The target is an archaeal toxin of the RelE/ParE family, from a type II toxin-antitoxin system: MAKIREILGDNISFEGHFNTVFDSLKENRQQQIINWVRNCKEGKTMAISSDRIKDLLGFILRFRDTNFRIILTKKKNEYFIALFLDKHKYYENERRKLGI

The starting binder is a 125-residue nanobody: EVQLVESGGRLVRTGGSLRLSCAASGYTFSRYAMGWFRQAPGKEREVVAAITWNGVFTWYADSVKGRFTISRDNAKNTVYLQMNSLKPEDTAVYYCARLKGPNDFTAVEEYYDYWGQGTQVTVSS

The predicted pose of the binder on its target:
């Protein structure tokens, strides 16, 4: 958590269960997520400019070997990050609402 | 056919300003992110700035932050690069390019599919 906040600054909000799930991951998985967040900030990943919310930029991480997904959104200089575990329907609904 | 034509490159003195333009045709300009790139002699081409299709988000290389501004005018099918406080190390051929996918946004060069011919910017001491 501290490393993600260090990368994105104080304007990051975490979905309520994010911290607990993240802390339960193995260290290599935690590092993969941290590296991805850094790459997103640095423009090294593909982002999607929302077609539904014009001020929103979306980044999505998925792992081949797990069912969980991460959505990181940027609106102006505010970030929000959420984890989606074993409920693909909730993930797909959230993507649809965000237009990403 | 997709065409991108840069203009505005010239010789300027250190500390000077210059505005580059890139006129786009042959596609729906307002659906695509655009980028400015540069290549100095003997160096690899590098991304300078990028802008989303609607102009809401921009990206800048650290070497140009605070000095360069990317903008676009979708009514004129044109993307711009305003360059201020120019330094000799800004000397390069500047290219505009289109990002491949509609609504996508990245600063990664390999995802840009159409490129202009380039315009030479030379910054003298």
């Amino acid at each position: 958590m501290a490393k993600i906040r260090e990368i994105l600054g104080d304007n990051i909000s975490f979905e309520g269960h994010f911290n607990t799930v993240f802390d339960s991951l193995k260290e290599n998985r935690q590092q993969q997520i941290i590296n991805w967040v850094r790459n997103c900030k640095e423009g090294k990943t593909m982002a999607i400019s929302s077609d539904r919310i014009k001020d929103l930029l979306g980044f999505i991480l998925r792992f081949r070997d797990t069912n969980f997904r991460i959505i990181l959104t940027k609106k102006k200089n505010e970030y929000f990050i959420a984890l989606f575990l074993d409920k693909h329907k909730y993930y797909e609904n959230e993507r649809r609402k965000l237009g990403i | 056919e997709v065409q991108l034509v840069e203009s505005g490159g010239r010789l300027v003195r250190t500390g000077g300003s210059l505005r580059l333009s890139c006129a786009a045709s042959g596609y729906t300009f307002s659906r695509y992110a655009m980028g400015w790139f540069r290549q100095a002699p003997g160096k690899e081409r590098e991304v300078v700035a990028a802008i989303t299709w609607n102009g809401v988000f921009t990206w800048y290389a650290d070497s140009v932050k605070g000095r360069f501004t990317i903008s676009r005018d979708n009514a004129k099918n044109t993307v711009y690069l305003q360059m201020n406080s120019l330094k000799p190390e800004d000397t390069a051929v500047y290219y505009c390019a289109r990002l491949k996918g509609p609504n996508d946004f990245t600063a990664v060069e390999e995802y840009y599919d159409y490129w202009g011919q380039g315009t030479q910017v030379t910054v003298s001491s």

The site is mostly loop, running from the target's helical E42 through G43 to D55, with L56, L57 and K74 on strands beside it. The nanobody's CDR3 lies along target residues G43 to S49, while CDR2 reaches E42, S49, K54 to L57, and K74. Numbering is sequential along each chain and follows no antibody scheme.

All structures and effects described here come from computation, not from experiment. Each mutant is built on, and compared with, the best design so far, called the working design.

N103D alters a CDR3 residue whose backbone hydrogen-bonds to the backbone of target S49. The mutant is predicted to bind far more weakly, and no reliable pose emerges. Aspartate could make the same backbone bond, so the trouble may be its negative charge, perhaps repelled by target D51.

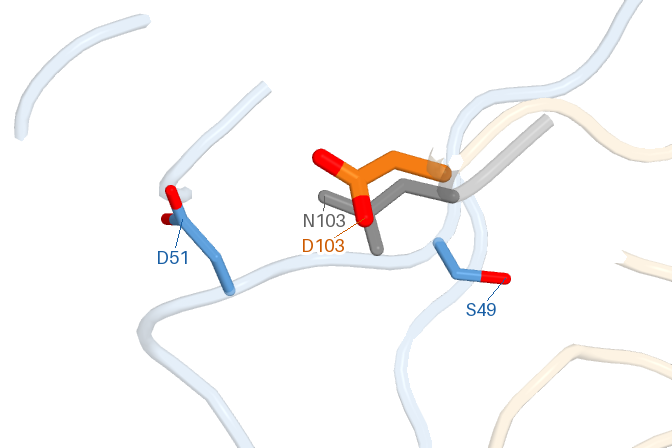
N103D beside target S49 and D51, with the old side chain in gray, the new one in orange and target residues in blue. Only one of the repeated predictions is pictured each time, with dashes for its possible hydrogen bonds; some don't hold up in repeat predictions, and the text doesn't count them.

F57K replaces a CDR2 ring that rests against target D55, L56, L57 and K74. This is predicted to destabilize the complex severely, leaving the binder's placement uncertain. Lysine probably covers the leucines poorly, and it brings a positive charge toward K74.

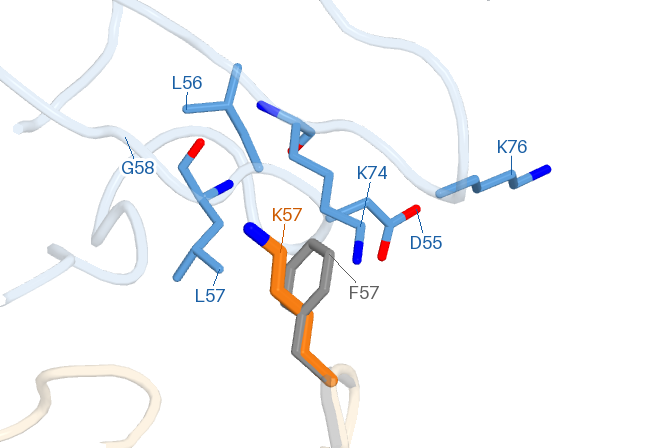
F57K laid onto the working design's pose, near target D55, L56, L57 and K74.

W59H and A107Q come together. Binder W59 lies against target E42 and hydrogen-bonds to its backbone, while A107 touches target G43 and pairs with it backbone to backbone. Much weaker binding is predicted, with no dependable geometry. Losing the broad indole or crowding in a glutamine could each be responsible.

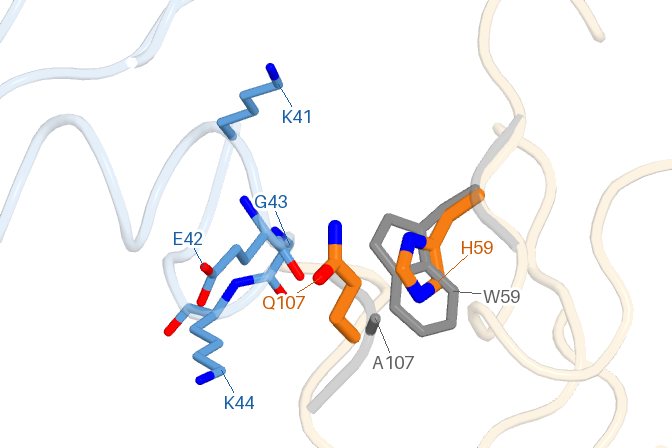
W59H and A107Q superimposed on the earlier pose, with target K41 to K44.

V56D and F57N change neighbors in CDR2, where V56 touches target D55 and F57 covers D55 to L57 and K74. The pair is predicted to destabilize the complex greatly, and its contacts cannot be trusted. An acid facing D55 and an amide over the leucines both look unfavorable, though their effects cannot be separated.

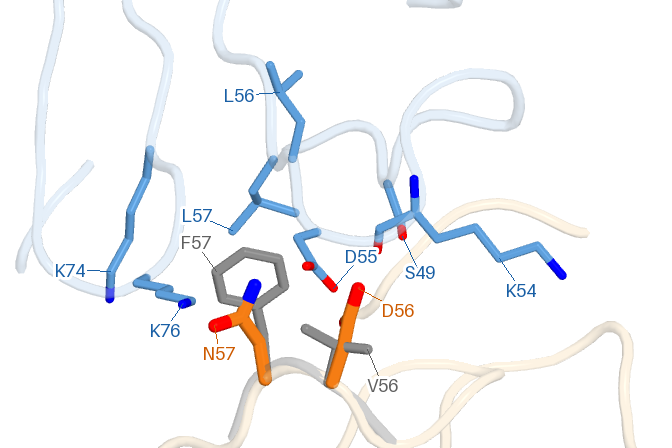
V56D and F57N on the earlier pose, with target K54 to L57 and K74.

T106I changes a CDR3 threonine that hydrogen-bonds to the backbone of target G43 and T45 and leans on M46. The mutant is predicted to bind much more weakly and has no well-defined pose. Isoleucine keeps the branched shape but lacks the hydroxyl, which suggests that the hydrogen bonds are what matter here.

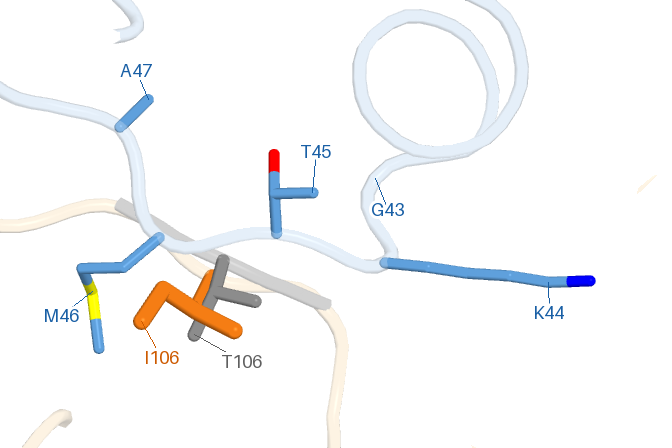
T106I overlaid on the earlier pose, alongside target G43 to A47.

N54Q lengthens a CDR2 side chain that hydrogen-bonds to the backbone of target K54. A large destabilization is predicted, and the binder's position becomes unclear. The amide survives, so the extra methylene may simply carry it past its partner.

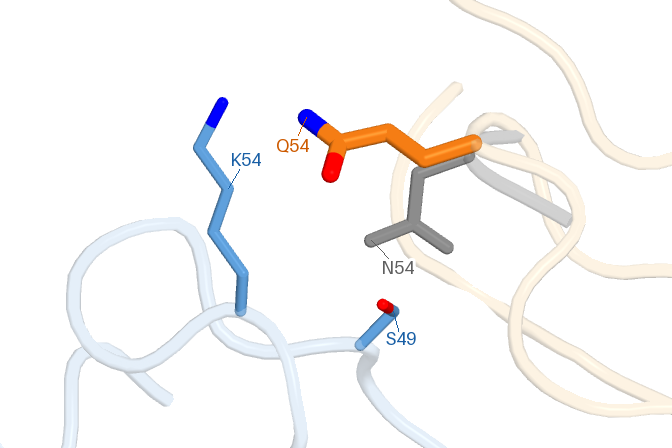
N54Q placed on the earlier pose, near target S49 and K54.

N54I exchanges the same asparagine, with its bond to the target K54 backbone, for a hydrophobic residue. Predicted binding is far weaker, again without a reliable structure. Isoleucine's side chain cannot hydrogen-bond, which plausibly leaves that backbone group without a partner.

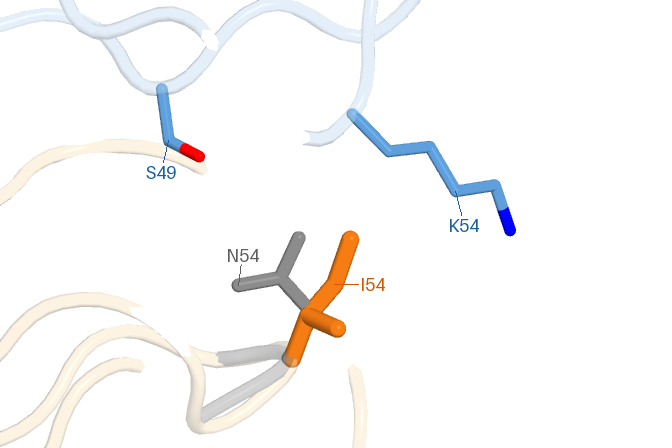
N54I on the earlier pose, with target S49 and K54.

F57I puts an aliphatic side chain where the binder's ring meets target D55, L56, L57 and K74. The predicted stability of the complex is essentially unchanged, and the working design keeps F57. Isoleucine still touches D55 and L57 but no longer reaches L56 or K74. Hydrophobic cover of that smaller patch seems sufficient, even without an aromatic ring.

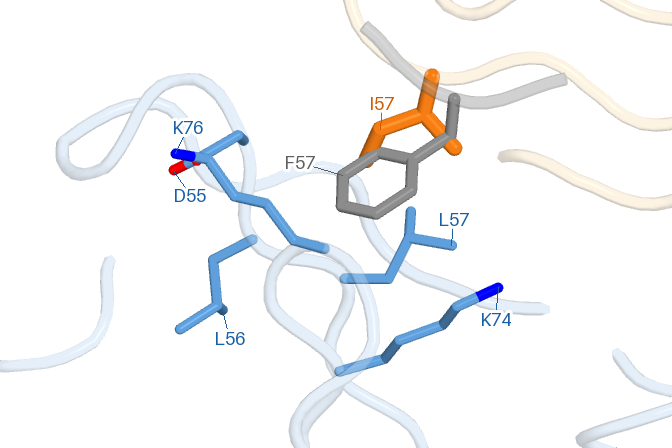
F57I against target D55, L56, L57, K74 and K76.

F105I makes the same substitution in CDR3, where F105 contacts target L57 and shares a backbone hydrogen bond with A47. This mutant is predicted to bind far more weakly, with no trustworthy pose. Isoleucine may fall short of L57, or its branch close to the main chain may disturb the pairing with A47. The same swap can fare very differently at two positions.

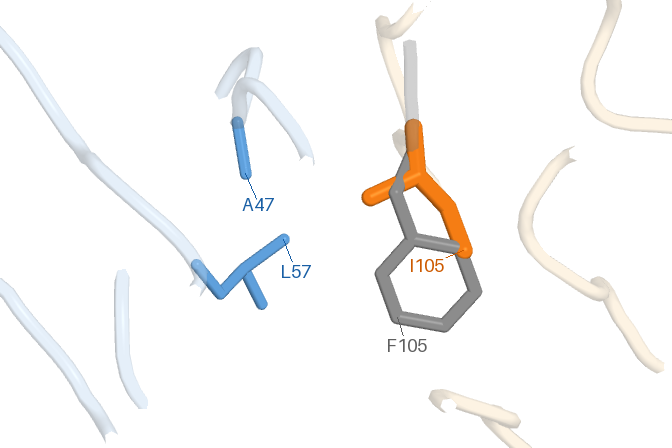
F105I with target A47 and L57.

N54T offers a hydroxyl in place of the binder amide that bonds to the backbone of target K54. The mutation is predicted to destabilize the complex strongly, and the arrangement is left in doubt. Polarity alone is apparently insufficient, and the bond probably depends on asparagine's particular reach and shape.

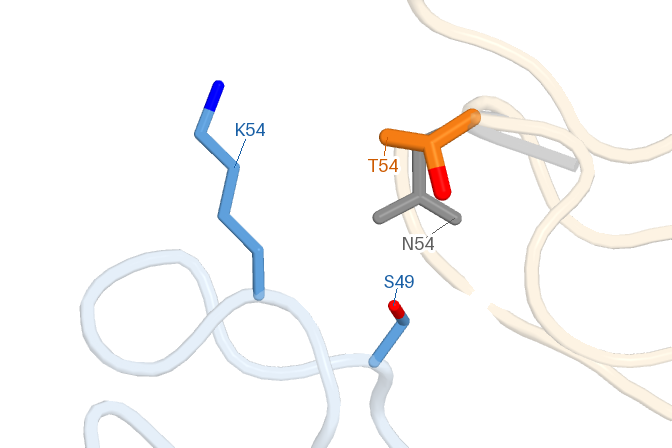
N54T superimposed on the earlier pose, beside target S49 and K54.

W59D and T106Q alter two binder residues that hydrogen-bond to the target's backbone: W59 at E42, and T106, which also touches M46, at G43 and T45. The prediction is much weaker binding, with no settled pose. Aspartate may repel E42 and glutamine may be too long for threonine's niche, but neither is tested alone.

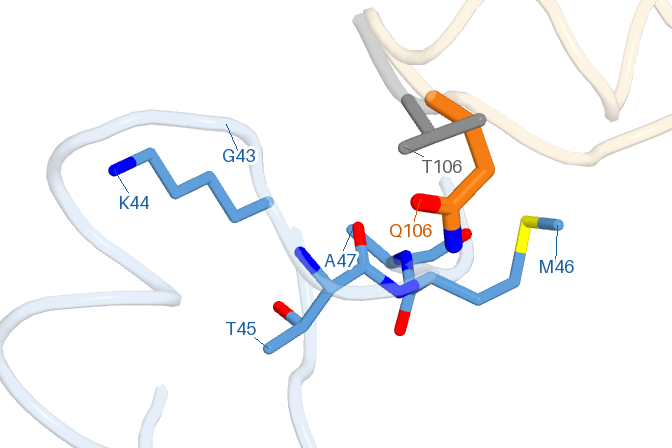
T106Q from the double mutant, laid onto the earlier pose near target G43 to A47.

F105V shrinks the binder residue that lies on target L57 and pairs with the A47 backbone. It is predicted to destabilize the complex heavily, and no contacts can be assigned with confidence. As with isoleucine, a short, branched side chain seems a poor substitute for this ring.

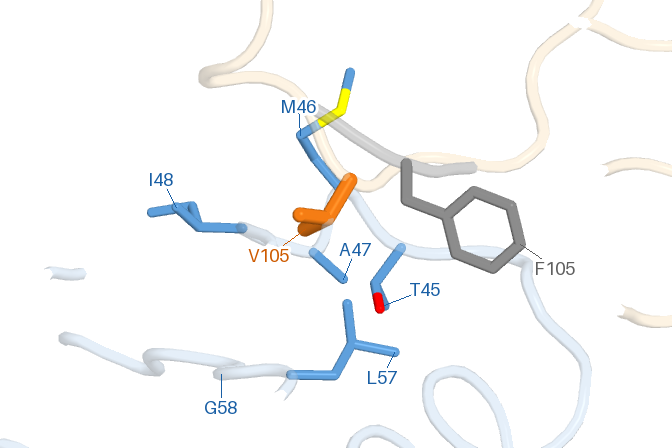
F105V on the earlier pose, among target T45 to I48, L57 and G58.

D104H changes a CDR3 aspartate that sits against target M46. The mutant is predicted to bind more tightly and becomes the working design. Histidine keeps the M46 contact and adds one with target I48. A largely neutral ring probably suits these hydrophobic side chains better than a carboxylate, which is costly to take out of water.

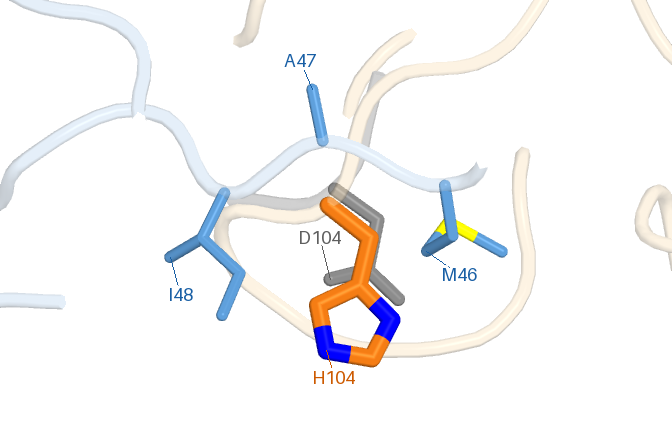
D104H next to target M46, A47 and I48.

T52S removes a methyl group from a CDR2 residue that has no consistent contact with the target. Binding is predicted to be far weaker, so T52 stays. The serine only grazes target S49, and binder F57 loses its contact with target K74. These small shifts hardly explain so large an effect, although threonine may help hold CDR2 in shape.

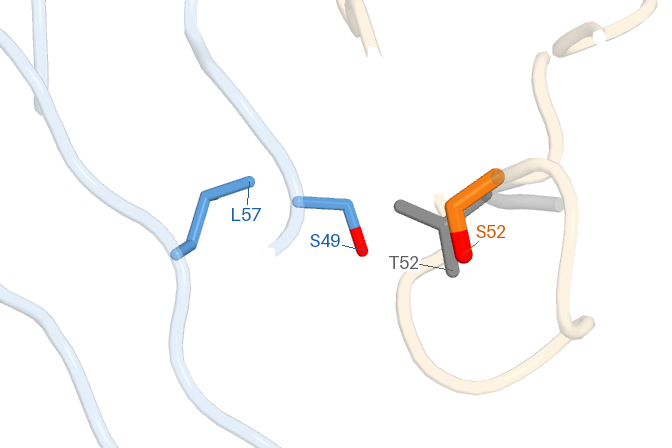
T52S near target S49 and L57.

F57T sets a small, partly polar residue where the binder covers target D55 to L57 and K74. The complex is predicted to be greatly destabilized, and its geometry is uncertain. Since isoleucine is tolerated here while lysine and threonine are not, the position appears to need a sizeable nonpolar side chain.

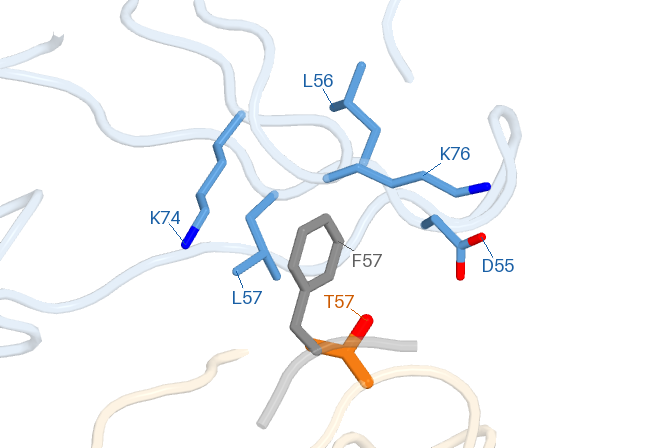
F57T facing target D55, L56, L57, K74 and K76.

G101R and A107N both fall in CDR3. G101 has no persistent target contact, while A107 touches target G43 and bonds to it through the backbone. Together the mutations are predicted to stabilize the complex, and both join H104 in the working design. R101 only brushes target M46, whereas N107 keeps the G43 contacts and adds a hydrogen bond to the backbone of target E42. That bond is a plausible source of the gain, but this mutant cannot divide the credit.

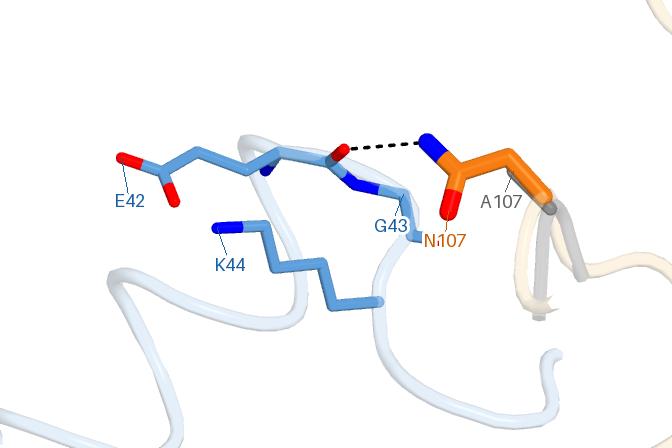
A107N from the double mutant, with target E42, G43 and K44.

N107S shortens the binder's new asparagine, which bonds to target E42 and G43 and rests on G43. The mutant is predicted to bind more weakly, so N107 remains. Serine retains the backbone pairing and makes its own hydrogen bond to the G43 backbone, but loses the E42 bond and the packing on G43. With R101 held constant, this suggests that asparagine's longer reach is useful.

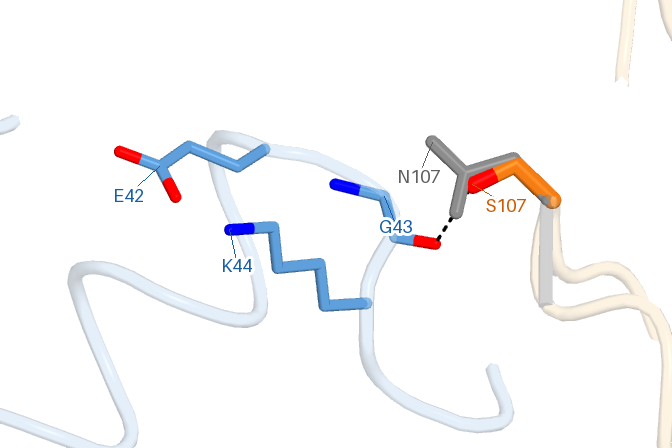
N107S beside target E42, G43 and K44.

N54W and V108W introduce tryptophans where binder N54 bonds to the target K54 backbone and binder V108 lies against target K44. Far weaker binding is predicted, without a credible pose, and neither is kept. The other N54 substitutions suggest that losing this asparagine could be enough, so the effect of V108W remains unknown.

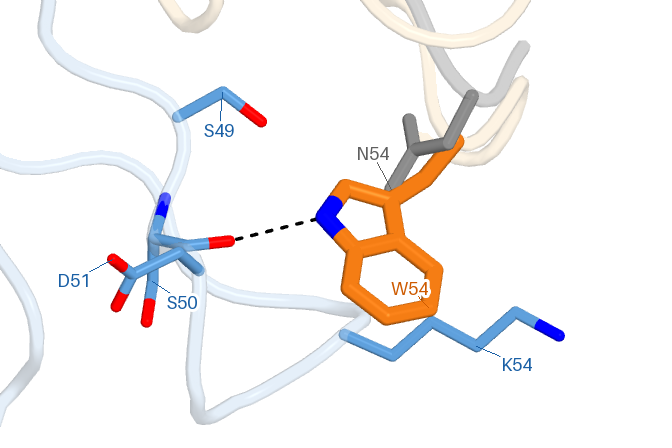
N54W from the double mutant, near target S49, S50, D51 and K54.

W53R replaces a CDR2 tryptophan that hydrogen-bonds to target S49 in the starting design but only skims S49 and S50 in the working design. The mutation is predicted to stabilize the complex and is carried forward. Arginine settles against S49 and hydrogen-bonds to the backbone of S50. A flexible donor probably fits this polar loop better than a rigid indole. Target D51 may also favor the positive charge, though no salt bridge appears.

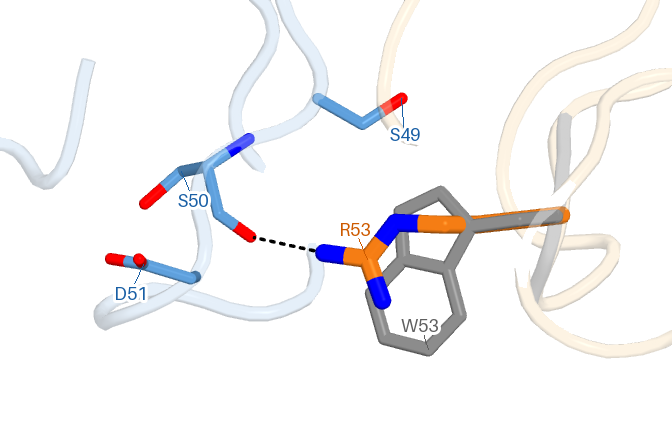
W53R with target S49, S50 and D51.

The best design overall carries W53R, G101R, D104H and A107N. It is predicted to bind far more tightly than the starting nanobody, and its interface is modelled with confidence.

Its sequence is: EVQLVESGGRLVRTGGSLRLSCAASGYTFSRYAMGWFRQAPGKEREVVAAITRNGVFTWYADSVKGRFTISRDNAKNTVYLQMNSLKPEDTAVYYCARLKRPNHFTNVEEYYDYWGQGTQVTVSS

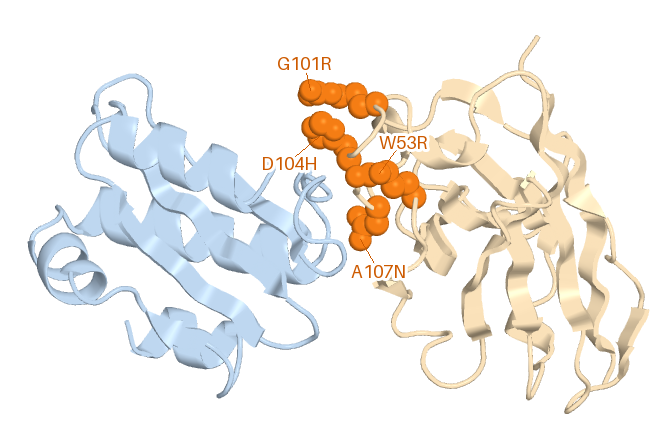
The whole final complex, with the target in pale blue, the binder in pale orange and the side chains that differ from the start as orange spheres.

Against this target, the predictions favor a binder that satisfies the exposed backbone between E42 and K54. In CDR3, the main chain of N103, F105 and N107 pairs with target S49, A47 and G43, respectively. Polar side chains of suitable length add to this: the T106 hydroxyl reaches the backbone of G43 and T45, and the N107 amide reaches that of E42. From CDR2, W59, R53 and N54 bond to the target backbone at E42, S50 and K54, respectively, and asparagine is preferred at 54 over every alternative tried.

The predictions also favor covering the target's hydrophobic side chains. Target L57 is best served by phenylalanine at binder position 105 and a substantial nonpolar residue, phenylalanine or isoleucine, at 57. Target M46 is met by binder L99, H104, T106 and Y111, with the histidine ring extending to target I48.

They argue against an acid at binder position 103, charged or small polar residues at 57, branched aliphatic residues at 105, loss of the hydroxyl at 106, and serine at 52 or 107. Binder V56, W59, R101 and V108 are changed only alongside other mutations, so what each needs on its own remains open.